Scientist: How does a binder grip a surface where charged side chains, which are costly to strip of water, sit among nonpolar prolines and valines? That is the problem at this site on bacterial chloramphenicol acetyltransferase. Our binder is a nanobody, with residues numbered sequentially along each chain rather than by an antibody scheme.

The target sequence is: MFRGAWTGRFPEETDFPNRGDTIIGHDVWLGYDCTILPGVTVGTGTVVAAKSVVTRDVPPYAIVAGNPATVVRMRVPPEVAERLLAVAWWDWTPERITRCLSAISGGDVEALEAEGARIQADR

The starting nanobody is: EVQLVESGGGLVQPGGSLRLSCAASGFIFQLYLMSWVRQAPGKGLEWIGRIDVNGDPDYNPSLKSLVTISRDNSKNTLYLQMNSLRAEDTATYYCAKDKGALPESPDPYAGIDYWGQGTTVTVSS

The two are predicted to dock like this:
Amino acid sequence: MFRGAWTGRFPEETDFPNRGDTIIGHDVWLGYDCTILPGVTVGTGTVVAAKSVVTRDVPPYAIVAGNPATVVRMRVPPEVAERLLAVAWWDWTPERITRCLSAISGGDVEALEAEGARIQADR
Amino acid sequence: EVQLVESGGGLVQPGGSLRLSCAASGFIFQLYLMSWVRQAPGKGLEWIGRIDVNGDPDYNPSLKSLVTISRDNSKNTLYLQMNSLRAEDTATYYCAKDKGALPESPDPYAGIDYWGQGTTVTVSS
């Protein structure tokens, strides 16, 4: 019987070459029964619609649907997506995230940037 | 700072082919549409086409048979392949960062917010 307590590595992790890891970013919403193929990166903030099959990399803050999945729209304008990625609110403490929930859910990027600046200043 | 650096221009004979590149930095390339625009000497701008975040191009109908736009998001690079070049294709070719326009806008420039410095193509017999 194979065990994870062997000295080193699990055989299945290295014995099945040629597929890269699937990478899922932060704040990703995966719809019911969606499929994401090996080696695909799903960017932070992406929404994958139910029953979609994601066969290639998806940019951050995209909404994708279908089989094969394509970007049907962006959640936010691309310049807002860049600002949200720079703020990286998902790295904040749970208490800070809770205090900022209305800004996060309402997309108030200016408020999130201001809070990020306070974190930097409090160091 | 946004930078768009076109390259691959030069002298080419009529009927020849040329591939232009645009190296992008200072922004998250995969989030944006990208456009190619050209300007012949002494003339106005001519929109060549754009490519969306899915990699699907949309072309100026008058140039569609001569050009292919592609992108490589892993290299932050936009490409323009031109074939069967004519003297009238002599121009400075610009790559442009495009954040998208409203679906109903007929203006191909409406979403463009940054332009490269251009690369010159001369088609000479």

Colleague: All the structures and binding outcomes here are computed, not measured. In the starting model, the binder's CDR1 loop lies against target loop residues P59 and P60 and a helix carrying P78, A81 and E82. CDR2 meets target R56 and the strand residue V71, while CDR3 reaches P78.

Scientist: Does I to T at position 28, in CDR1, improve binding?

Colleague: No, it is predicted to be a large regression. Binder I28 rests against target E82 and hydrogen-bonds to it through its own backbone. With the smaller, more polar threonine, the nanobody has no reliable placement, so lost nonpolar packing is only a possible cause.

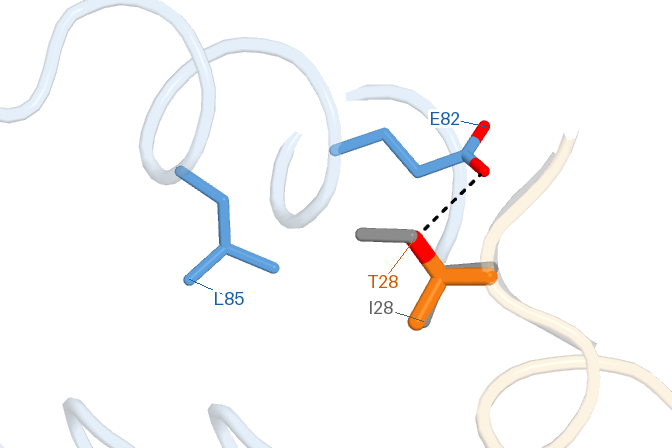
I to T at position 28 is shown near target E82 and L85, with the old side chain gray, the new one orange and target residues blue. Here and below, any dashes link polar atoms that lie close in one sampled model; the text follows the consensus of the predictions, so the two can differ.

Scientist: Would Y to D at position 32, also in CDR1, bind more weakly than the starting design, or more strongly?

Colleague: Much more weakly, the prediction says. Binder Y32 lies against target P78 and E82 and hydrogen-bonds to E82. The variant's binding position is uncertain, but aspartate removes the ring and would plausibly bring a repelling negative charge toward that glutamate.

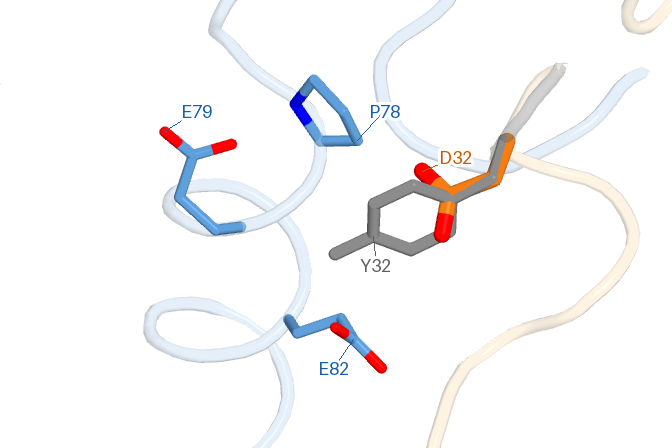
Y to D at position 32 is overlaid on the earlier pose, beside target P78, E79 and E82.

Scientist: Is there any binding benefit from F to W at position 27 together with L to H at position 31?

Colleague: None; the pair is a severe predicted liability. In CDR1, F27 only grazes target E82, while L31 sits against the nonpolar target residues P60 and A81. No dependable arrangement emerges for the variant, and neither the larger ring nor the polar histidine can be blamed alone.

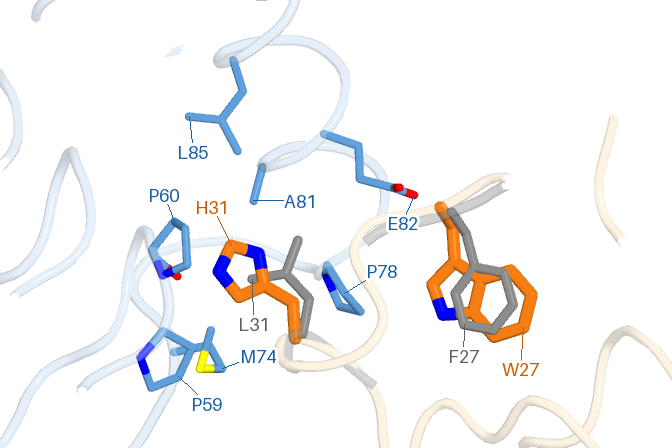
F to W at position 27 and L to H at position 31 are overlaid on the earlier pose, near target P60, A81 and E82.

Scientist: Choose a label for I to T at position 28 with Q to R at position 30: beneficial, detrimental or neutral.

Colleague: Strongly detrimental, as modelled. Binder Q30 originally leans on target P59 and P60, and I28 on E82, but the variant cannot be placed with confidence. Threonine alone already fares very badly, so this says little about arginine. The starting design stays.

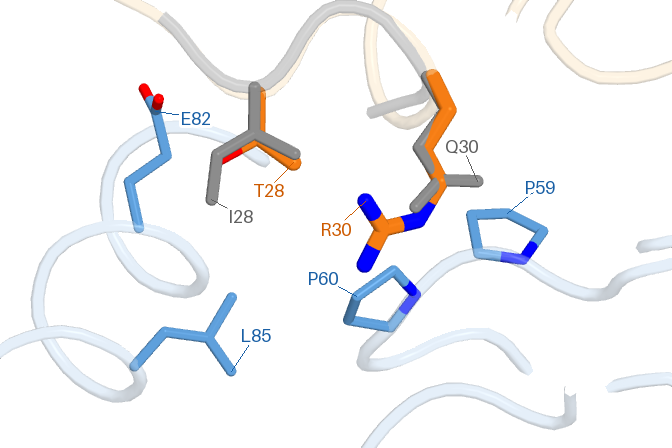
I to T at position 28 and Q to R at position 30 are overlaid on the earlier pose, near target P59, P60 and E82.

Scientist: Is N to Q at position 54, in CDR2, bad news for binding?

Colleague: No, the prediction is good news, and this becomes the best design so far. Binder Q54 keeps the hydrogen bond from its backbone to target R56, and another to the backbone of target V71. Longer by a methylene, it packs against R56 and T70 as well as V71. Binder V53 also gains contact with target P59, and binder D56 forms a salt bridge with target R56, so the benefit may be spread across the loop.

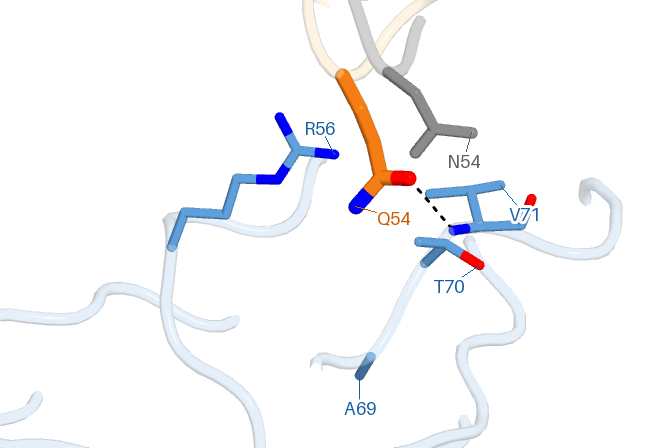
N to Q at position 54 is shown with target R56, T70 and V71.

Scientist: What is the expected effect of adding L to H at position 31 and V to L at position 53?

Colleague: It is expected to diminish binding greatly. Beforehand, binder L31 contacts target P60, A81 and E82, and binder V53 contacts P59 and V71. Afterward there is no trustworthy pose. Histidine may be too polar or leucine too bulky, but their effects are not separated.

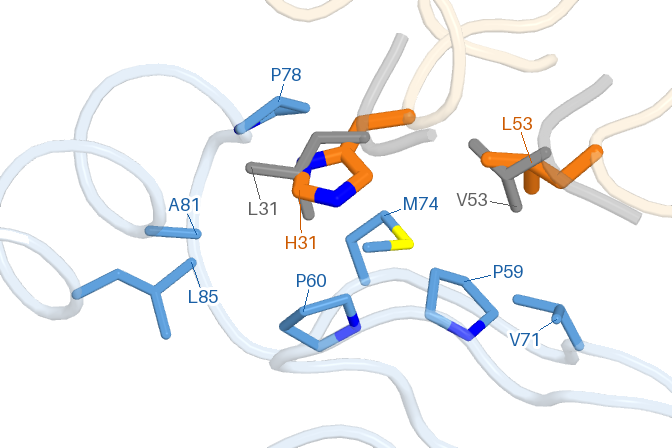
L to H at position 31 and V to L at position 53 appear with target P59, P60, V71 and A81.

Scientist: Does L to R at position 31, on its own, represent an improvement?

Colleague: No, a large computed regression. Leucine offers a compact hydrocarbon surface to target P60 and A81. Arginine could in principle pair with target E82, yet no convincing complex results. I infer that a long, charged side chain suits this spot poorly.

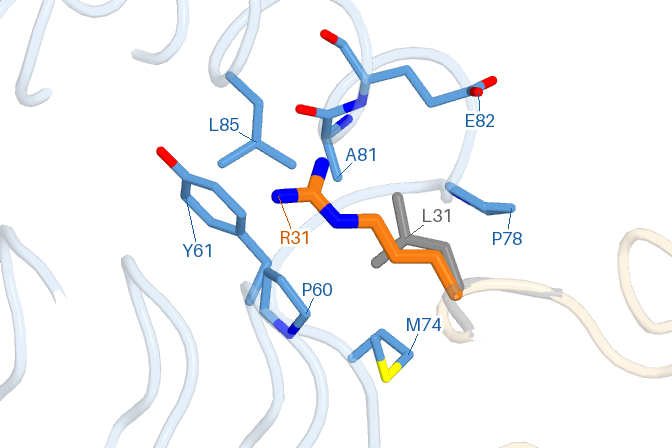
L to R at position 31 is overlaid on the earlier pose, near target P60, A81 and E82.

Scientist: Would G to Y at position 100 with P to S at position 103, both in CDR3, weaken binding or strengthen it?

Colleague: Strengthen it, according to the prediction, and both substitutions are carried forward. Neither original residue has a lasting target contact. Binder Y100 now just brushes target P78, and S103 has no stable partner, so the contacts hardly explain the gain. Replacing flexible glycine and rigid proline may reshape the loop, but neither substitution can take the credit alone.

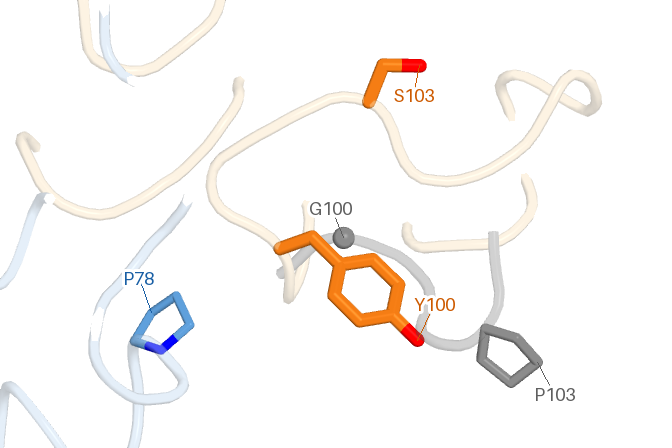
G to Y at position 100 and P to S at position 103 are shown with target P78.

Scientist: Any binding benefit from K to D at position 99, in the same loop?

Colleague: None. It is a predicted liability. Either side chain only skims target P78, so direct contact offers no explanation. The charge reversal may be unfavorable near a target helix that carries the acidic E79 and E82.

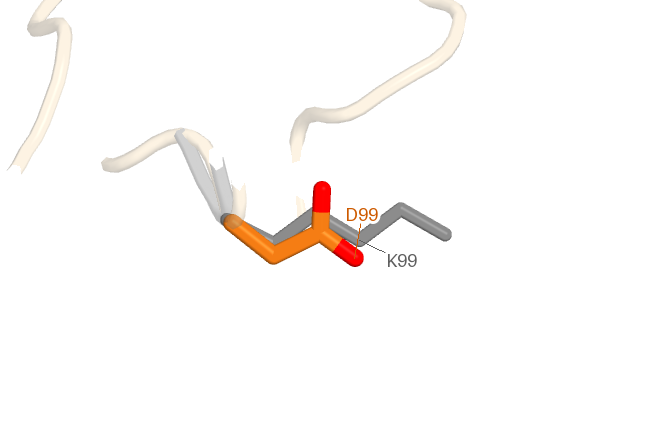
K to D at position 99 is shown, with no target residue close enough to draw.

Scientist: Is K to L at position 99 beneficial, detrimental or neutral?

Colleague: Neutral in the prediction, so lysine stays. Leucine makes the same glancing contact with target P78. The positive charge therefore seems dispensable, which suggests that aspartate's problem is something it introduces, probably its negative charge.

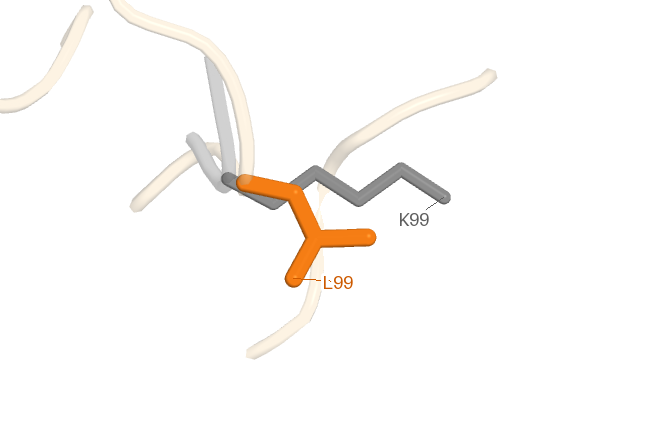
K to L at position 99 is shown, with no target residue within drawing range.

Scientist: Is Q to N at position 54, restoring the original residue, bad news?

Colleague: No, it is predicted good news, giving a new best design so far. Binder N54 keeps the backbone-mediated bonds with target R56 and V71 and the packing against T70 and V71, but gives up glutamine's side-chain bond and packing with R56. Binder Q30 gains contact with target P59, while binder I28, L31 and V53 lose contact with target L85, A81 and P59, respectively. These changes, mostly losses, do not explain the improvement. The preference has reversed since CDR3 changed, so it appears to depend on the rest of the binder.

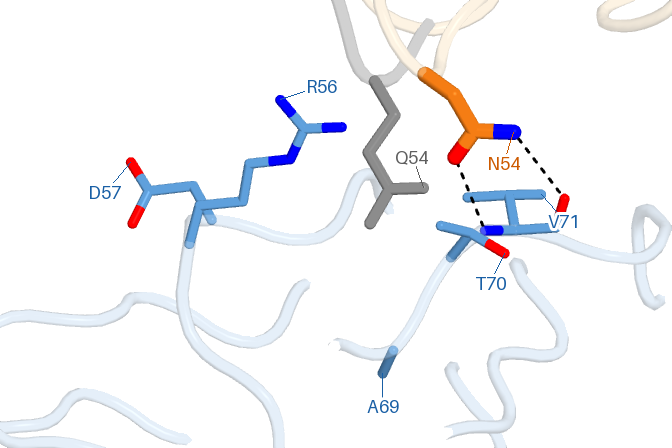
Q to N at position 54 is shown with target R56, T70 and V71.

Scientist: What effect should I expect from Y to M at position 32?

Colleague: It is expected to diminish binding. Methionine still lies against target P78 and E82, but the hydrogen bond to E82 disappears. Nonpolar contact alone seems unable to replace tyrosine, which combines a flat ring with a hydroxyl suited to a carboxylate.

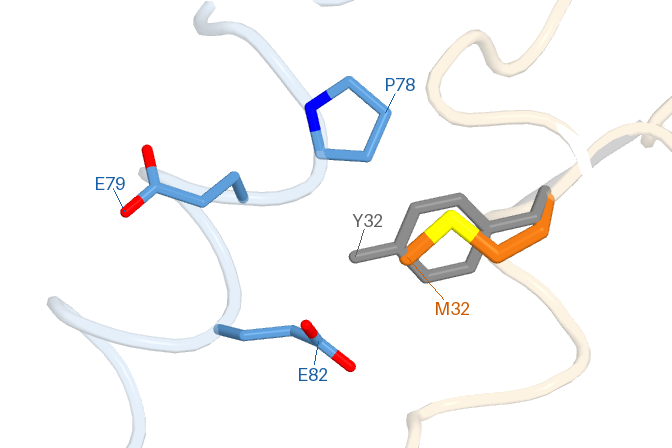
Y to M at position 32 appears beside target P78, E79 and E82.

Scientist: Does I to T at position 28 improve binding now that CDR3 is different?

Colleague: No, it is again a predicted regression, though a less drastic one. Binder T28 keeps the backbone bond to target E82 and adds a side-chain bond, but loses isoleucine's packing there. Binder L31 also picks up target A81 and E82. The new hydrogen bond, which must compete with water, may be worth less than the lost packing.

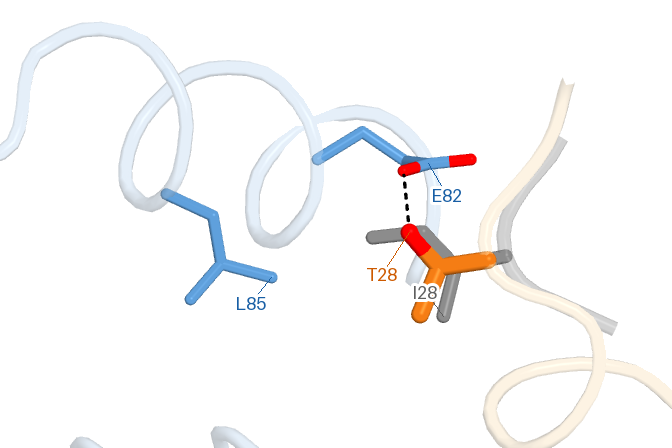
I to T at position 28 is shown with target E82 and L85.

Scientist: Would G to A at position 55, in CDR2, bind more weakly or more strongly?

Colleague: Probably neither; the predictions are roughly equal, and glycine stays. Neither residue keeps in contact with the target, and the loop apparently accommodates the extra methyl group.

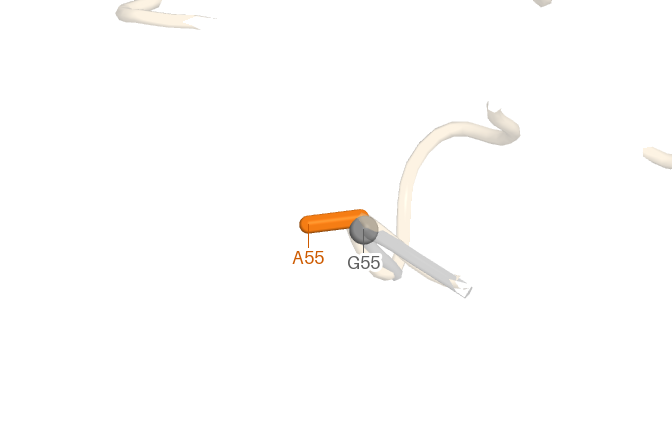
G to A at position 55 is shown, with no target residue near enough to include.

Scientist: Any benefit from L to Y at position 31?

Colleague: None; it is a major liability in the model. Binder L31 rests only on target P60 at this stage. Tyrosine spreads across target P59, P60, M74, A81, E82 and L85, while binder Q30 loses its contact with P60. The large ring may crowd the loop or bury its hydroxyl unfavorably. Touching more of the target need not mean fitting it better.

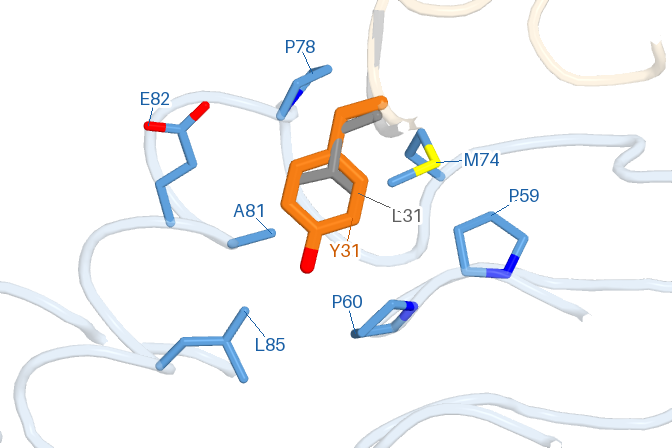
L to Y at position 31 is shown among target P59, P60, M74, A81, E82 and L85.

Scientist: Which label fits I to L at position 28 with L to T at position 102: beneficial, detrimental or neutral?

Colleague: Detrimental, by a wide predicted margin. Binder L28 still presses against target E82 but lacks the backbone hydrogen bond. In CDR3, L102 lightly touches target strand residues V71, V72 and R73, whereas threonine makes no sustained contact. Either loss could matter, and the pair does not tell us which.

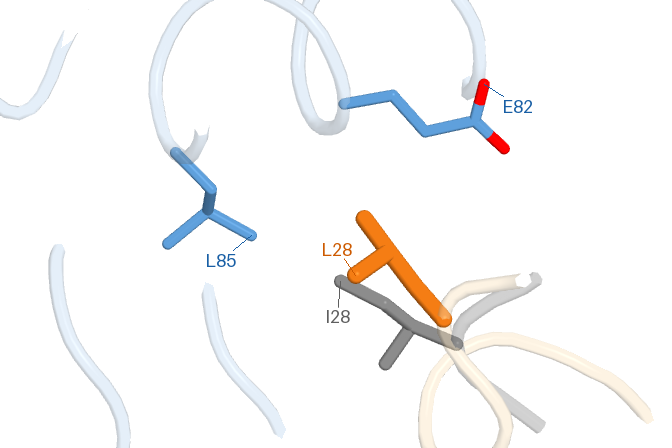
I to L at position 28 is shown with target E82 and L85.

Scientist: Is F to L at position 27 bad news for binding?

Colleague: No, it is predicted to be neither good nor bad, so phenylalanine stays. Both residues make only marginal contact with target E82, and binder L31 regains target A81 without evident benefit. The aromatic ring seems unnecessary for this interface.

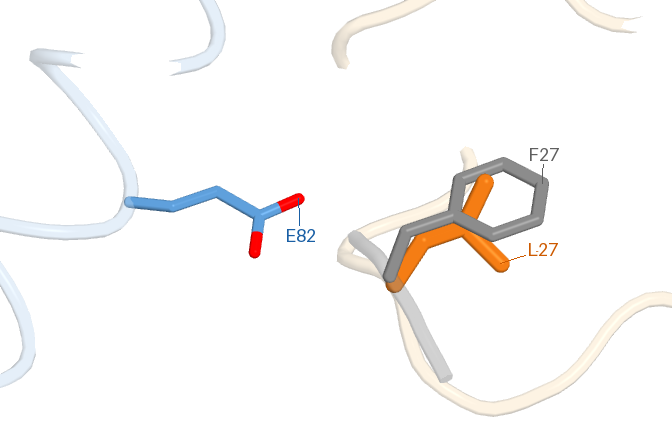
F to L at position 27 appears beside target E82.

Scientist: What is the expected effect of F to T at position 27?

Colleague: Essentially no effect is expected, and the substitution is not kept. Threonine replaces a faint contact with a hydrogen bond to target E82. That bond may only repay the cost of taking water away from both partners.

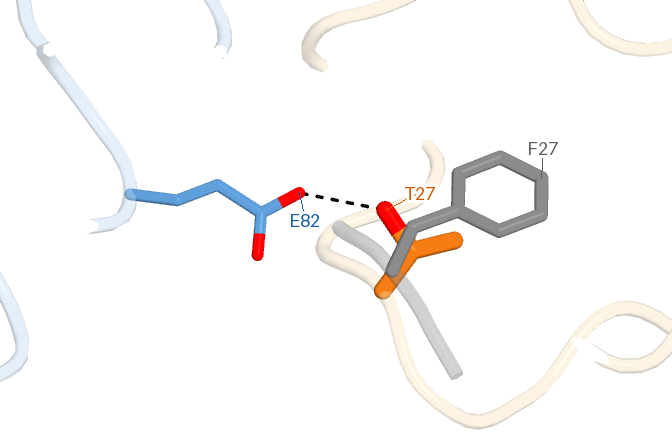
F to T at position 27 is shown with target E82.

Scientist: Which design comes out best overall?

Colleague: The one with G to Y at position 100 and P to S at position 103, with position 54 back at asparagine. It is predicted to bind far better than the start, and its modelled interface is moderately confident.

Its sequence is: EVQLVESGGGLVQPGGSLRLSCAASGFIFQLYLMSWVRQAPGKGLEWIGRIDVNGDPDYNPSLKSLVTISRDNSKNTLYLQMNSLRAEDTATYYCAKDKYALSESPDPYAGIDYWGQGTTVTVSS

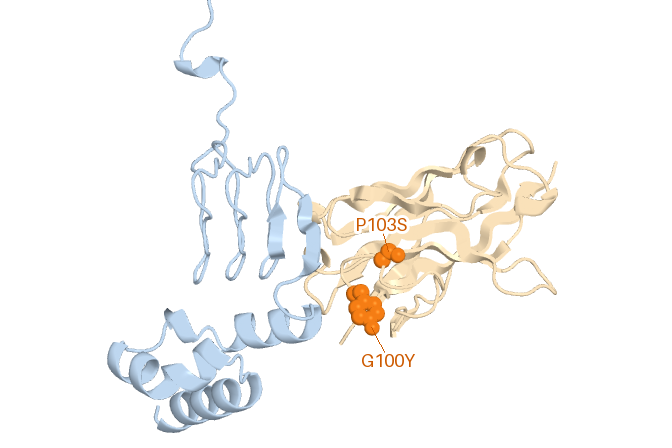
The final complex shows the target in pale blue, the binder in pale orange and the side chains that differ from the start as orange spheres.

Scientist: So what does this target want from a binder?

Colleague: In CDR1, the predictions favor nonpolar I28 against target E82 with its backbone bond intact, compact L31 on target P60, and Y32 supplying both packing and a hydrogen bond to the helix. Binder Q30 covers target P59 and P60, and V53 covers V71, though neither is varied alone. Position 54 bonds with target R56 and V71 as either amide residue, with asparagine favored alongside the final CDR3. That loop does better with Y100 and S103 together, although its firm contact is binder A101 on target M74.

The predictions argue against arginine or tyrosine at binder position 31, threonine at 28, aspartate or methionine at 32, and aspartate at 99, while positions 27 and 55 tolerate some change. They favor preserving well-fitted nonpolar surfaces and the backbone and tyrosine hydrogen bonds over simply adding contacts.